The target is a lipocalin-like domain-containing protein from Bacteroidota. The site lies across several of its beta strands and their neighbouring loops, where hydrophobic side chains sit among polar and charged ones.

Target sequence: MKLKVFFSCLVLVFLSFKSWSQESFPASWEGNYKGDLEIYGVDSIAMRVTMILNIKKKSDSIFKWKITYNFKGKVDVRDYILKLIDAKNGHYTIDEKNTIVIDSYFRANILTSFFEVQDSFIVSTYSRKGNSIIFEIISANGKKRTSSGNKLFEGETIPKVNSYLVNGRQKAVLIKQ

Starting design, a 72-residue helical minibinder: MSFREQAHATVRKEIRENPEDYQGITEEDIEAAFNNMLVILPADEDKKDLFAEMMIDYLRSRAKEKRAAAAQ

This is the structural model for those sequences.
């Protein structure tokens, strides 16, 4: 008698049921995350500030995005809102609820903002890594640049390139609580 | 006076009054301190003293870093 492996097929079906539901960003990032924000000097960490990020769904298109900083017992709370603008393009905003609205773009499991304030260019990223969120900042002085190119080189016109003074770097590993 | 100007004035006063603690600190270092704190803390009047305190803490650490490098 040629019996088919019905037992093995049944087991595979049960295993398939265990893993078929997955939430996507931002819902999959809901939680409370804590770590130290490290603010860099040249070769060392110049400062540490406690950072807490709380992400909670409020509606299909609106999430609480609350940031708490604690510097030597002095607490500053940012009650921000993450708002979905266009899911197909990964477009969100961070609403600071003080008239500032910053565009944010979700690409490759990373939420990125690039903005200018008080003559500073700022790149902010949040990356999901396992049970953690990695927060990173790069900042530059938007008024301190050098230029190069804008010349002929070997018979070709080389375009002008501006390069900026990068003078800020920060990183936090925010562990889900 | 703008928030930036007020923060820089407070920091410059601290440096003038404690020059030994800030040897090697440049205008570029002060701008770096401002940029780093601007990410963390809003630039508003209610927070100006804390903002300046954080800049000062950054600059004291930078000054120590520069002194250590010079002693090598």
């Amino acid at each position: 008698m040629k019996l088919k492996v019905f037992f093995s097929c049944l087991v595979l079906v049960f295993l398939s049921f265990k893993s078929w539901s997955q939430e996507s960003f931002p819902a999959s990032w809901e939680g409370n995350y804590k770590g130290d924000l490290e603010i860099y000097g040249v070769d060392s960490i110049a400062m540490r500030v406690t950072m807490i990020l709380n992400i909670k769904k409020k509606s299909d298109s609106i999430f609480k995005w609350k940031i708490t900083y604690n510097f030597k017992g002095k607490v500053d709370v940012r009650d921000y809102i993450l708002k979905l603008i266009d899911a197909k393009n990964g477009h969100y905003t961070i609403d600071e609820k003080n008239t500032i609205v910053i565009d944010s773009y979700f690409r490759a499991n990373i939420l990125t903002s690039f903005f200018e304030v008080q003559d500073s260019f700022i790149v902010s990223t949040y990356s999901r890594k396992g049970n953690s969120i990695i927060f990173e900042i790069i900042s530059a002085n938007g008024k301190k640049r050098t230029s190069s190119g804008n010349k002929l080189f070997e018979g070709e016109t080389i375009p002008k390139v501006n390069s900026y003074l990068v003078n800020g770097r920060q990183k936090a590993v925010l562990i889900k609580q | 006076m703008s928030f930036r100007e007020q923060a820089h004035a407070t920091v410059r006063k601290e440096i003038r009054e404690n020059p030994e603690d800030y040897q090697g600190i440049t205008e570029e270092d002060i701008e770096a301190a401002f940029n780093n704190m601007l990410v963390i803390l809003p630039a508003d009047e209610d927070k100006k003293d804390l903002f300046a305190e954080m800049m000062i803490d950054y600059l004291r650490s930078r000054a120590k870093e520069k002194r250590a490098a010079a002693a090598q």

All structures and binding effects described here were computed, not measured. Each variant was made from the best design up to that point, called the reference, and compared with it.

The first variant changed binder leucine 38 to threonine in helix 2, where the leucine rested against target Val117 and Gln118. The binder was predicted to remain about as able to bind the target. Threonine only grazed those residues, which suggested that close packing here was dispensable.

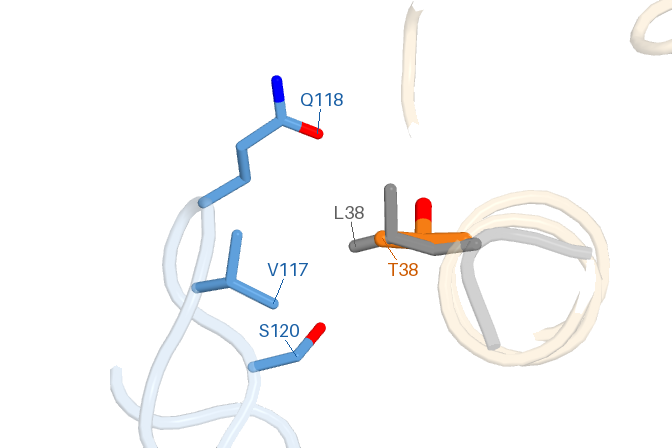
Binder leucine 38 to threonine, with the old side chain in gray, the new one in orange and target Val117, Gln118 and Ser120 in blue. Only one of the repeated predictions is pictured each time, with dashes for its possible hydrogen bonds; only those that persist from model to model count as bonds in the text.

In helix 3, tyrosine 58 to phenylalanine altered a ring that lay against target Ile39, Ala46 and Met47. With it, the modelled binder gripped the target about the same. Phenylalanine kept the Ile39 and Ala46 contacts, so neither the hydroxyl nor the Met47 contact seemed essential in this background.

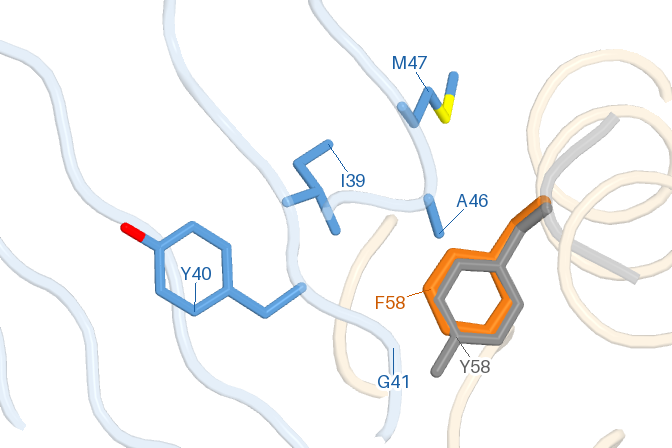
Binder tyrosine 58 to phenylalanine, with target Ile39, Tyr40, Ala46 and Met47.

Arginine 4 to asparagine replaced a helix 1 residue that hydrogen-bonded to the backbone of target Gln118. The substitution was computed to be binding-neutral. Asparagine made its own hydrogen bond to Gln118, perhaps an even exchange.

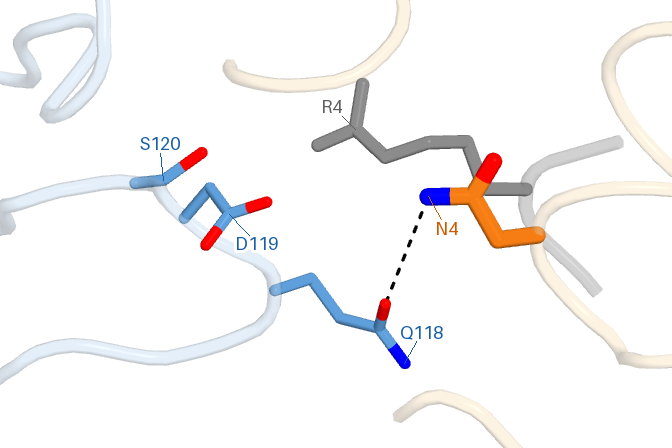
Binder arginine 4 to asparagine, with target Gln118, Asp119 and Ser120.

In the binder loop between helices 2 and 3, proline 42 to histidine changed a residue that leaned on target Arg78. Compared with the reference, predicted affinity was essentially unchanged. Histidine hydrogen-bonded to target Glu96 and touched Phe115, while target Arg78 gained a backbone hydrogen bond from binder Leu41 and a salt bridge from binder Asp44. The contacts did not explain why these additions brought no benefit.

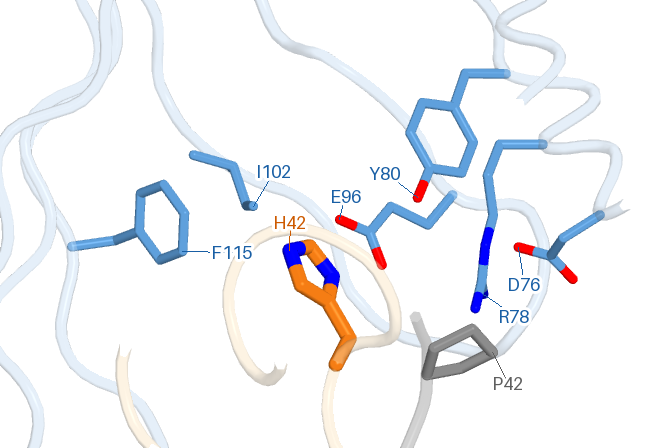
Binder proline 42 to histidine, with target Arg78, Glu96 and Phe115.

Valine 39 to alanine shortened a helix 2 side chain that sat against target Ile122, Ile137 and Gln170. Predicted recognition of the target improved, and this variant became the reference. Alanine still met both isoleucines but no longer touched Gln170. Binder Asn36 and Tyr58 gained hydrogen bonds to the backbones of target Arg169 and Tyr40, respectively, although binder Ile40 lost contact with target Ile39. The smaller side chain may have let the helix settle more comfortably on the strands.

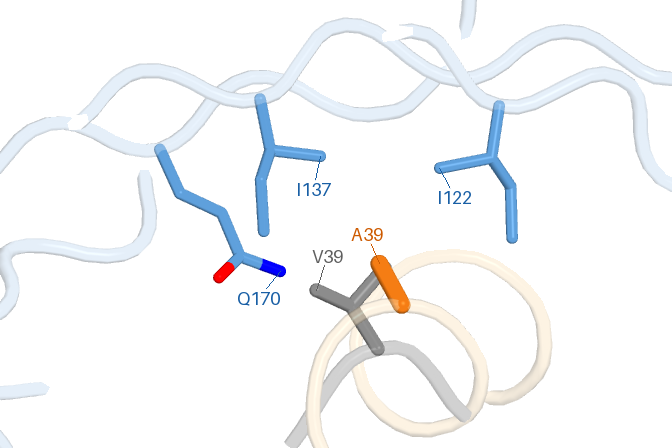
Binder valine 39 to alanine, with target Ile122, Ile137 and Gln170.

With binder Ala39 carried forward, leucine 38 to glutamine put a polar group where leucine had contacted target Val117 and Gln118. The modelled complex was about as tight as before. Glutamine stayed against Val117 and hydrogen-bonded to its backbone and to target Ser120. Those bonds may only have repaid the cost of taking an amide out of water.

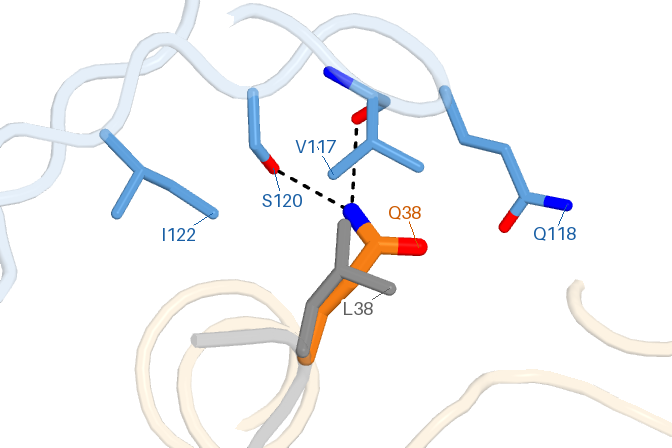
Binder leucine 38 to glutamine, with target Val117, Gln118 and Ser120.

Phenylalanine 3 to serine removed a helix 1 ring that only brushed target Gln118. This variant was expected to bind about as well as the reference. Serine formed a hydrogen bond to Gln118, apparently worth little at this fringe of the interface.

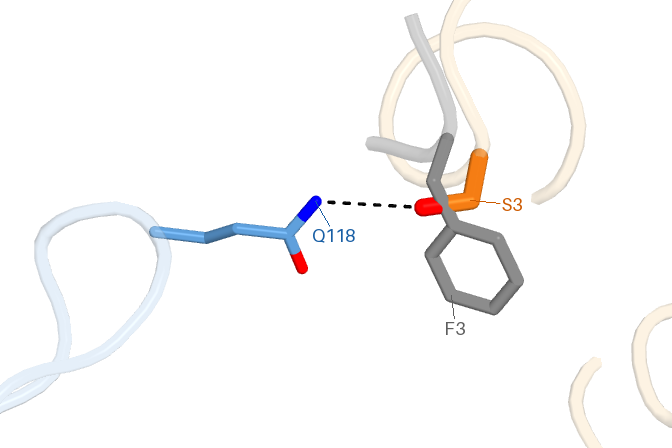
Binder phenylalanine 3 to serine, with target Gln118.

Asparagine 36 to serine changed a helix 2 residue that touched target Ile39 and hydrogen-bonded to Gln170 and the backbones of Asn167 and Arg169. The computed grip on the target stayed about the same. Serine kept only the bond from its own backbone to Gln170, and binder Tyr58 lost its bond to target Tyr40. These polar contacts seemed to add little overall, possibly because water could replace them.

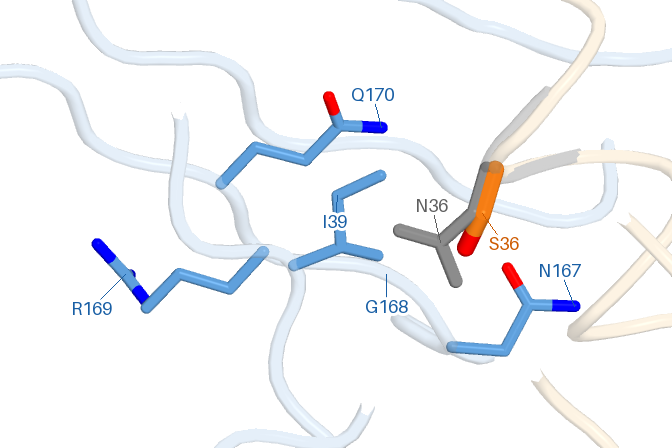
Binder asparagine 36 to serine, with target Ile39, Asn167, Arg169 and Gln170.

Arginine 4 to asparagine was then tried in the Ala39 binder, where the arginine still bonded to the backbone of target Gln118. It was again neutral for predicted binding. This time asparagine hardly reached Gln118, implying that the position did not need a hydrogen bond at all.

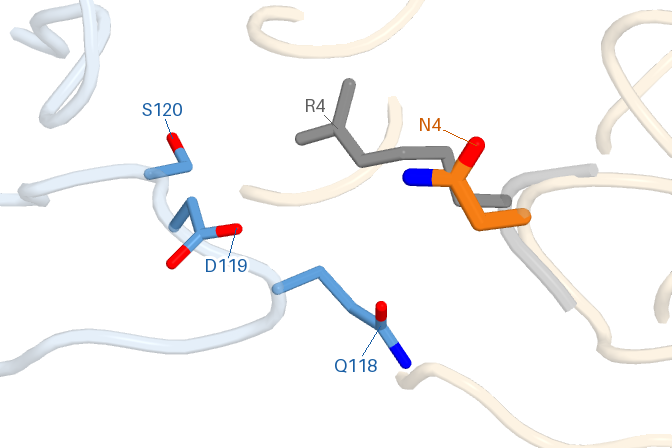
Binder arginine 4 to asparagine, shown beside target Gln118, Asp119 and Ser120.

Tyrosine 58 to methionine put a flexible chain in place of the binder ring that contacted target Ile39, Ala46 and Met47 and now also bonded to the Tyr40 backbone. Relative to the reference, this binder showed a loss of predicted affinity. Methionine retained only Ile39 and Ala46, and binder Glu65 no longer rested on target Val42. Since the Met47 contact and the Tyr40 bond had each been lost earlier without penalty, the rigid aromatic ring was probably what mattered, though phenylalanine had been tested in a different background.

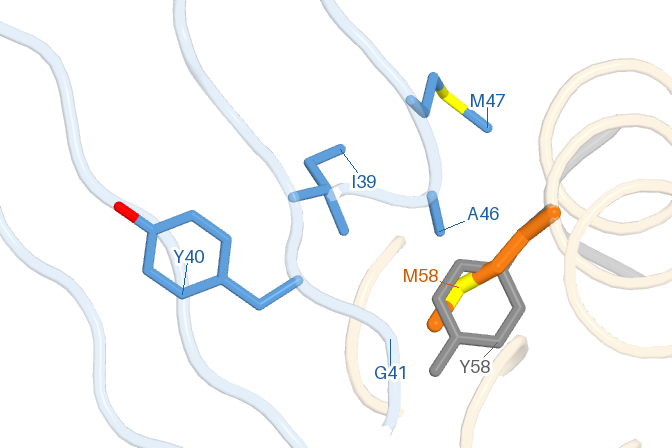
Binder tyrosine 58 to methionine, with target Ile39, Tyr40, Ala46 and Met47.

In helix 2, asparagine 35 to arginine replaced a residue that lay against target Asn167 and hydrogen-bonded to it and to Ser120. Modelled recognition roughly equalled that of the reference. Arginine kept the Ser120 bond and traded Asn167 for contact with target Asn141 and bonds to the Gln118 and Asp119 backbones. Binder Arg4 and Asn36 lost their bonds to target Gln118 and Arg169, respectively, so gains and losses may have cancelled.

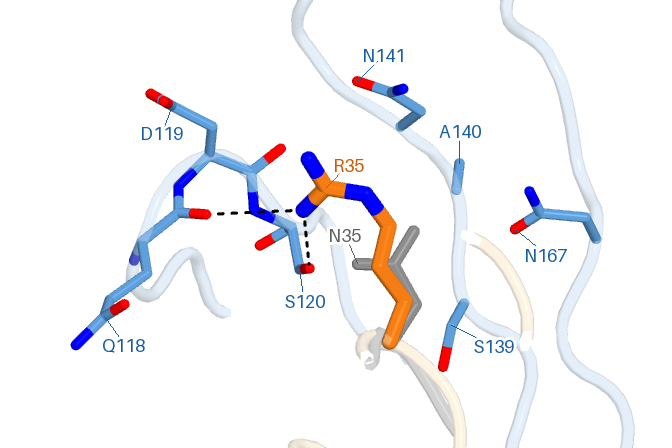
Binder asparagine 35 to arginine, with target Gln118, Asp119, Ser120, Asn141 and Asn167.

Phenylalanine 3 to threonine returned to the binder ring that skimmed target Gln118. The predicted complex was no different in strength. Threonine made no lasting contact with the target, and together with the serine result this suggested that the position contributed little.

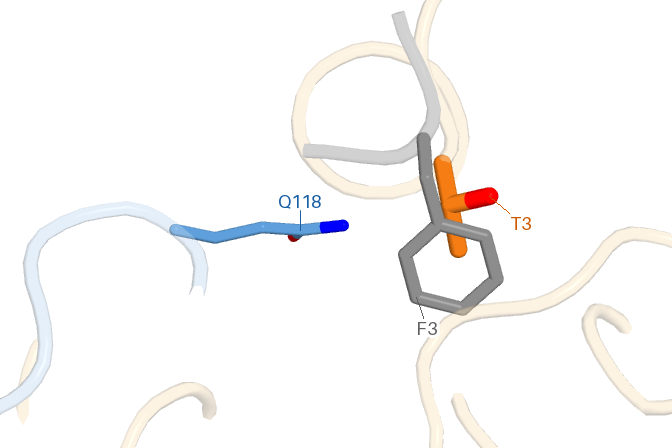
Binder phenylalanine 3 to threonine, with target Gln118.

Leucine 41 to methionine altered a binder loop residue resting on target Asp76. The calculations left this binder about as able to bind as the reference. Methionine made only glancing contact with target Asp76 and Arg78. A hydrocarbon side chain against a charged residue had probably offered little to lose.

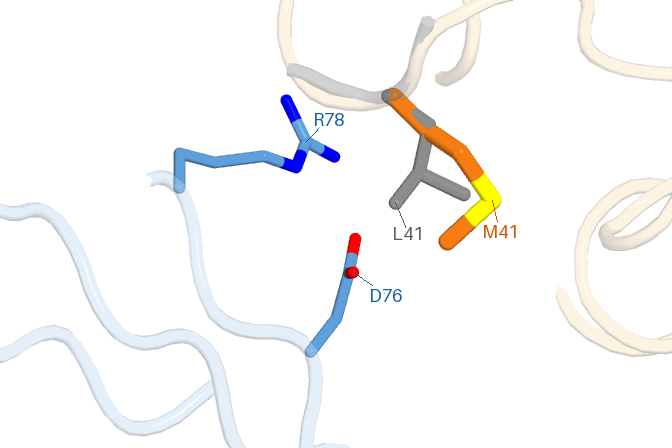
Binder leucine 41 to methionine, with target Asp76 and Arg78.

Phenylalanine 34 to tyrosine added a hydroxyl to a helix 2 ring that lay against target Gln118. The binder was predicted to grip the target better, and it became the reference, carrying both Tyr34 and Ala39. Tyrosine hydrogen-bonded to Gln118, while binder Arg4 lost its bond to that residue and binder Asn36 lost its bond to target Arg169. A hydroxyl held on a rigid ring plausibly suited the polar glutamine better than a bare ring did.

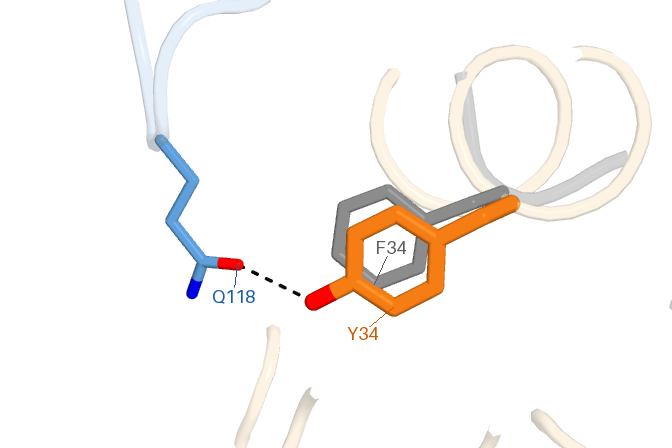
Binder phenylalanine 34 to tyrosine, with target Gln118.

In helix 3, methionine 54 to arginine changed a side chain nestled against target Met47 and Phe71. This was a large loss for predicted binding, and the methionine was retained. Arginine still touched Phe71 but lost Met47 and brought its positive charge close to target Lys74. Nearby, binder Glu53 stopped packing against Phe71 and Lys74, and new contacts from binder Glu31 and Asn36 did not compensate. The likely causes were charge repulsion and the cost of placing a charged group on a hydrophobic patch.

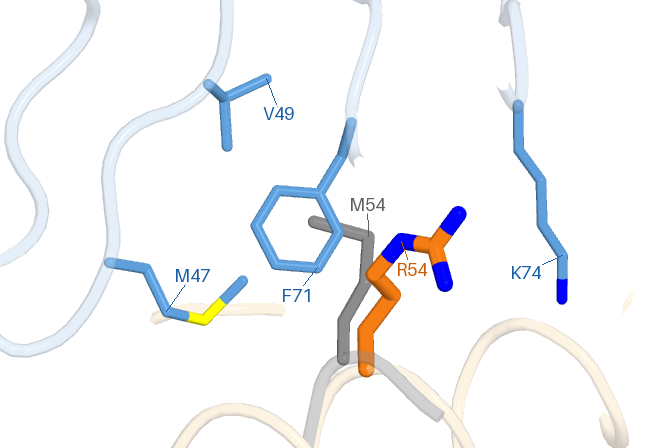
Binder methionine 54 to arginine, with target Met47, Val49, Phe71 and Lys74.

Alanine 43 to serine added a hydroxyl to a binder loop residue that scarcely met target Gln118. Computed affinity showed no real change from the reference. Serine hydrogen-bonded to Gln118, and binder Leu50 picked up contact with target Phe71. As with serine at binder position 3, a new bond to this glutamine was apparently not enough in itself.

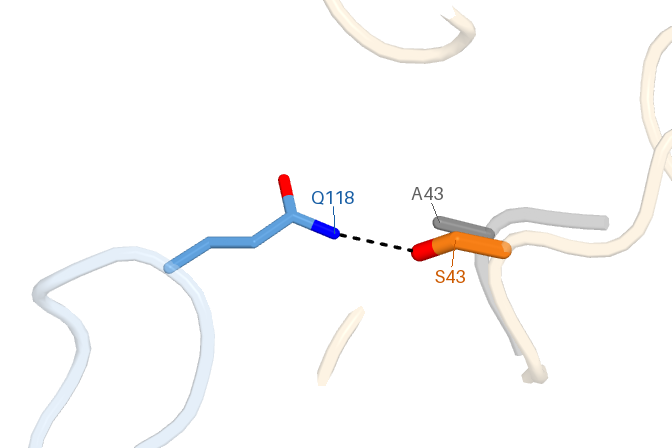
Binder alanine 43 to serine, with target Gln118.

Serine 61 to glycine removed a helix 3 side chain that touched target Ala46 and hydrogen-bonded to its backbone. Predicted recognition improved over the reference, and the substitution was kept. Glycine had little contact with Ala46, but binder Arg62 now reached target Gly41, and binder Leu50 met target Phe71. Glycine usually costs helix stability, so the gain may have come from a closer fit to the target loop around Gly41. The Leu50 contact was a less likely cause, having also appeared in the neutral Ser43 variant.

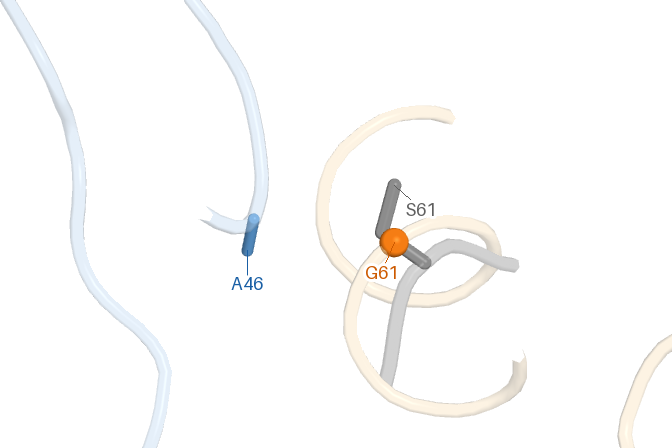
Binder serine 61 to glycine, with target Ala46.

Arginine 4 to lysine preserved the charge of a helix 1 residue that by now only grazed target Gln118. With lysine introduced, the modelled complex was about as tight as the reference. Lysine had no persistent target contact, consistent with the tolerance this position had shown for asparagine.

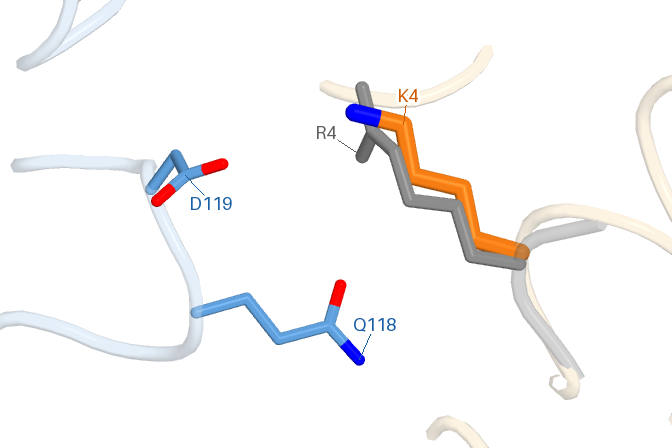
Binder arginine 4 to lysine, with target Gln118 and Asp119.

The best design overall combined valine 39 to alanine, phenylalanine 34 to tyrosine and serine 61 to glycine. It was predicted to bind far better than the starting design, and its interface was modelled with confidence.

Final sequence: MSFREQAHATVRKEIRENPEDYQGITEEDIEAAYNNMLAILPADEDKKDLFAEMMIDYLRGRAKEKRAAAAQ

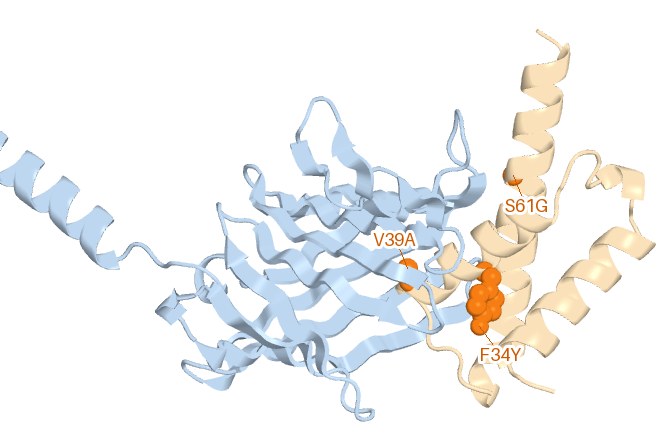
The whole final complex, with the target in pale blue, the binder in pale orange and the side chains that differ from the start as orange spheres.

For this target, the predictions favored a hydrophobic core that fitted closely against the strands. From helix 2, binder Met37 covered target Ile39 and Met47, binder Ile40 met target Leu37 and Tyr69, and alanine did better than valine at binder position 39, opposite target Ile122 and Ile137. From helix 3, the preferred residues were an uncharged, hydrophobic Met54 against target Met47 and Phe71, and an aromatic ring at binder position 58 against target Ile39 and Ala46.

Around that core, the models favored tyrosine at binder position 34, facing target Gln118, and glycine at binder position 61, beside target Ala46. Binder Lys47, Glu53 and Asp57 formed salt bridges with target Asp76, Lys74 and Lys72, respectively, although, like binder Met37 and Ile40, they were never varied. Binder positions 3, 4, 35, 36, 38 and 41 to 43 tolerated the substitutions tried, and extra hydrogen bonds there brought no predicted gain. The predictions argued against replacing the ring at binder position 58 with a flexible chain and, most strongly, against putting a positive charge at binder position 54, next to target Lys74.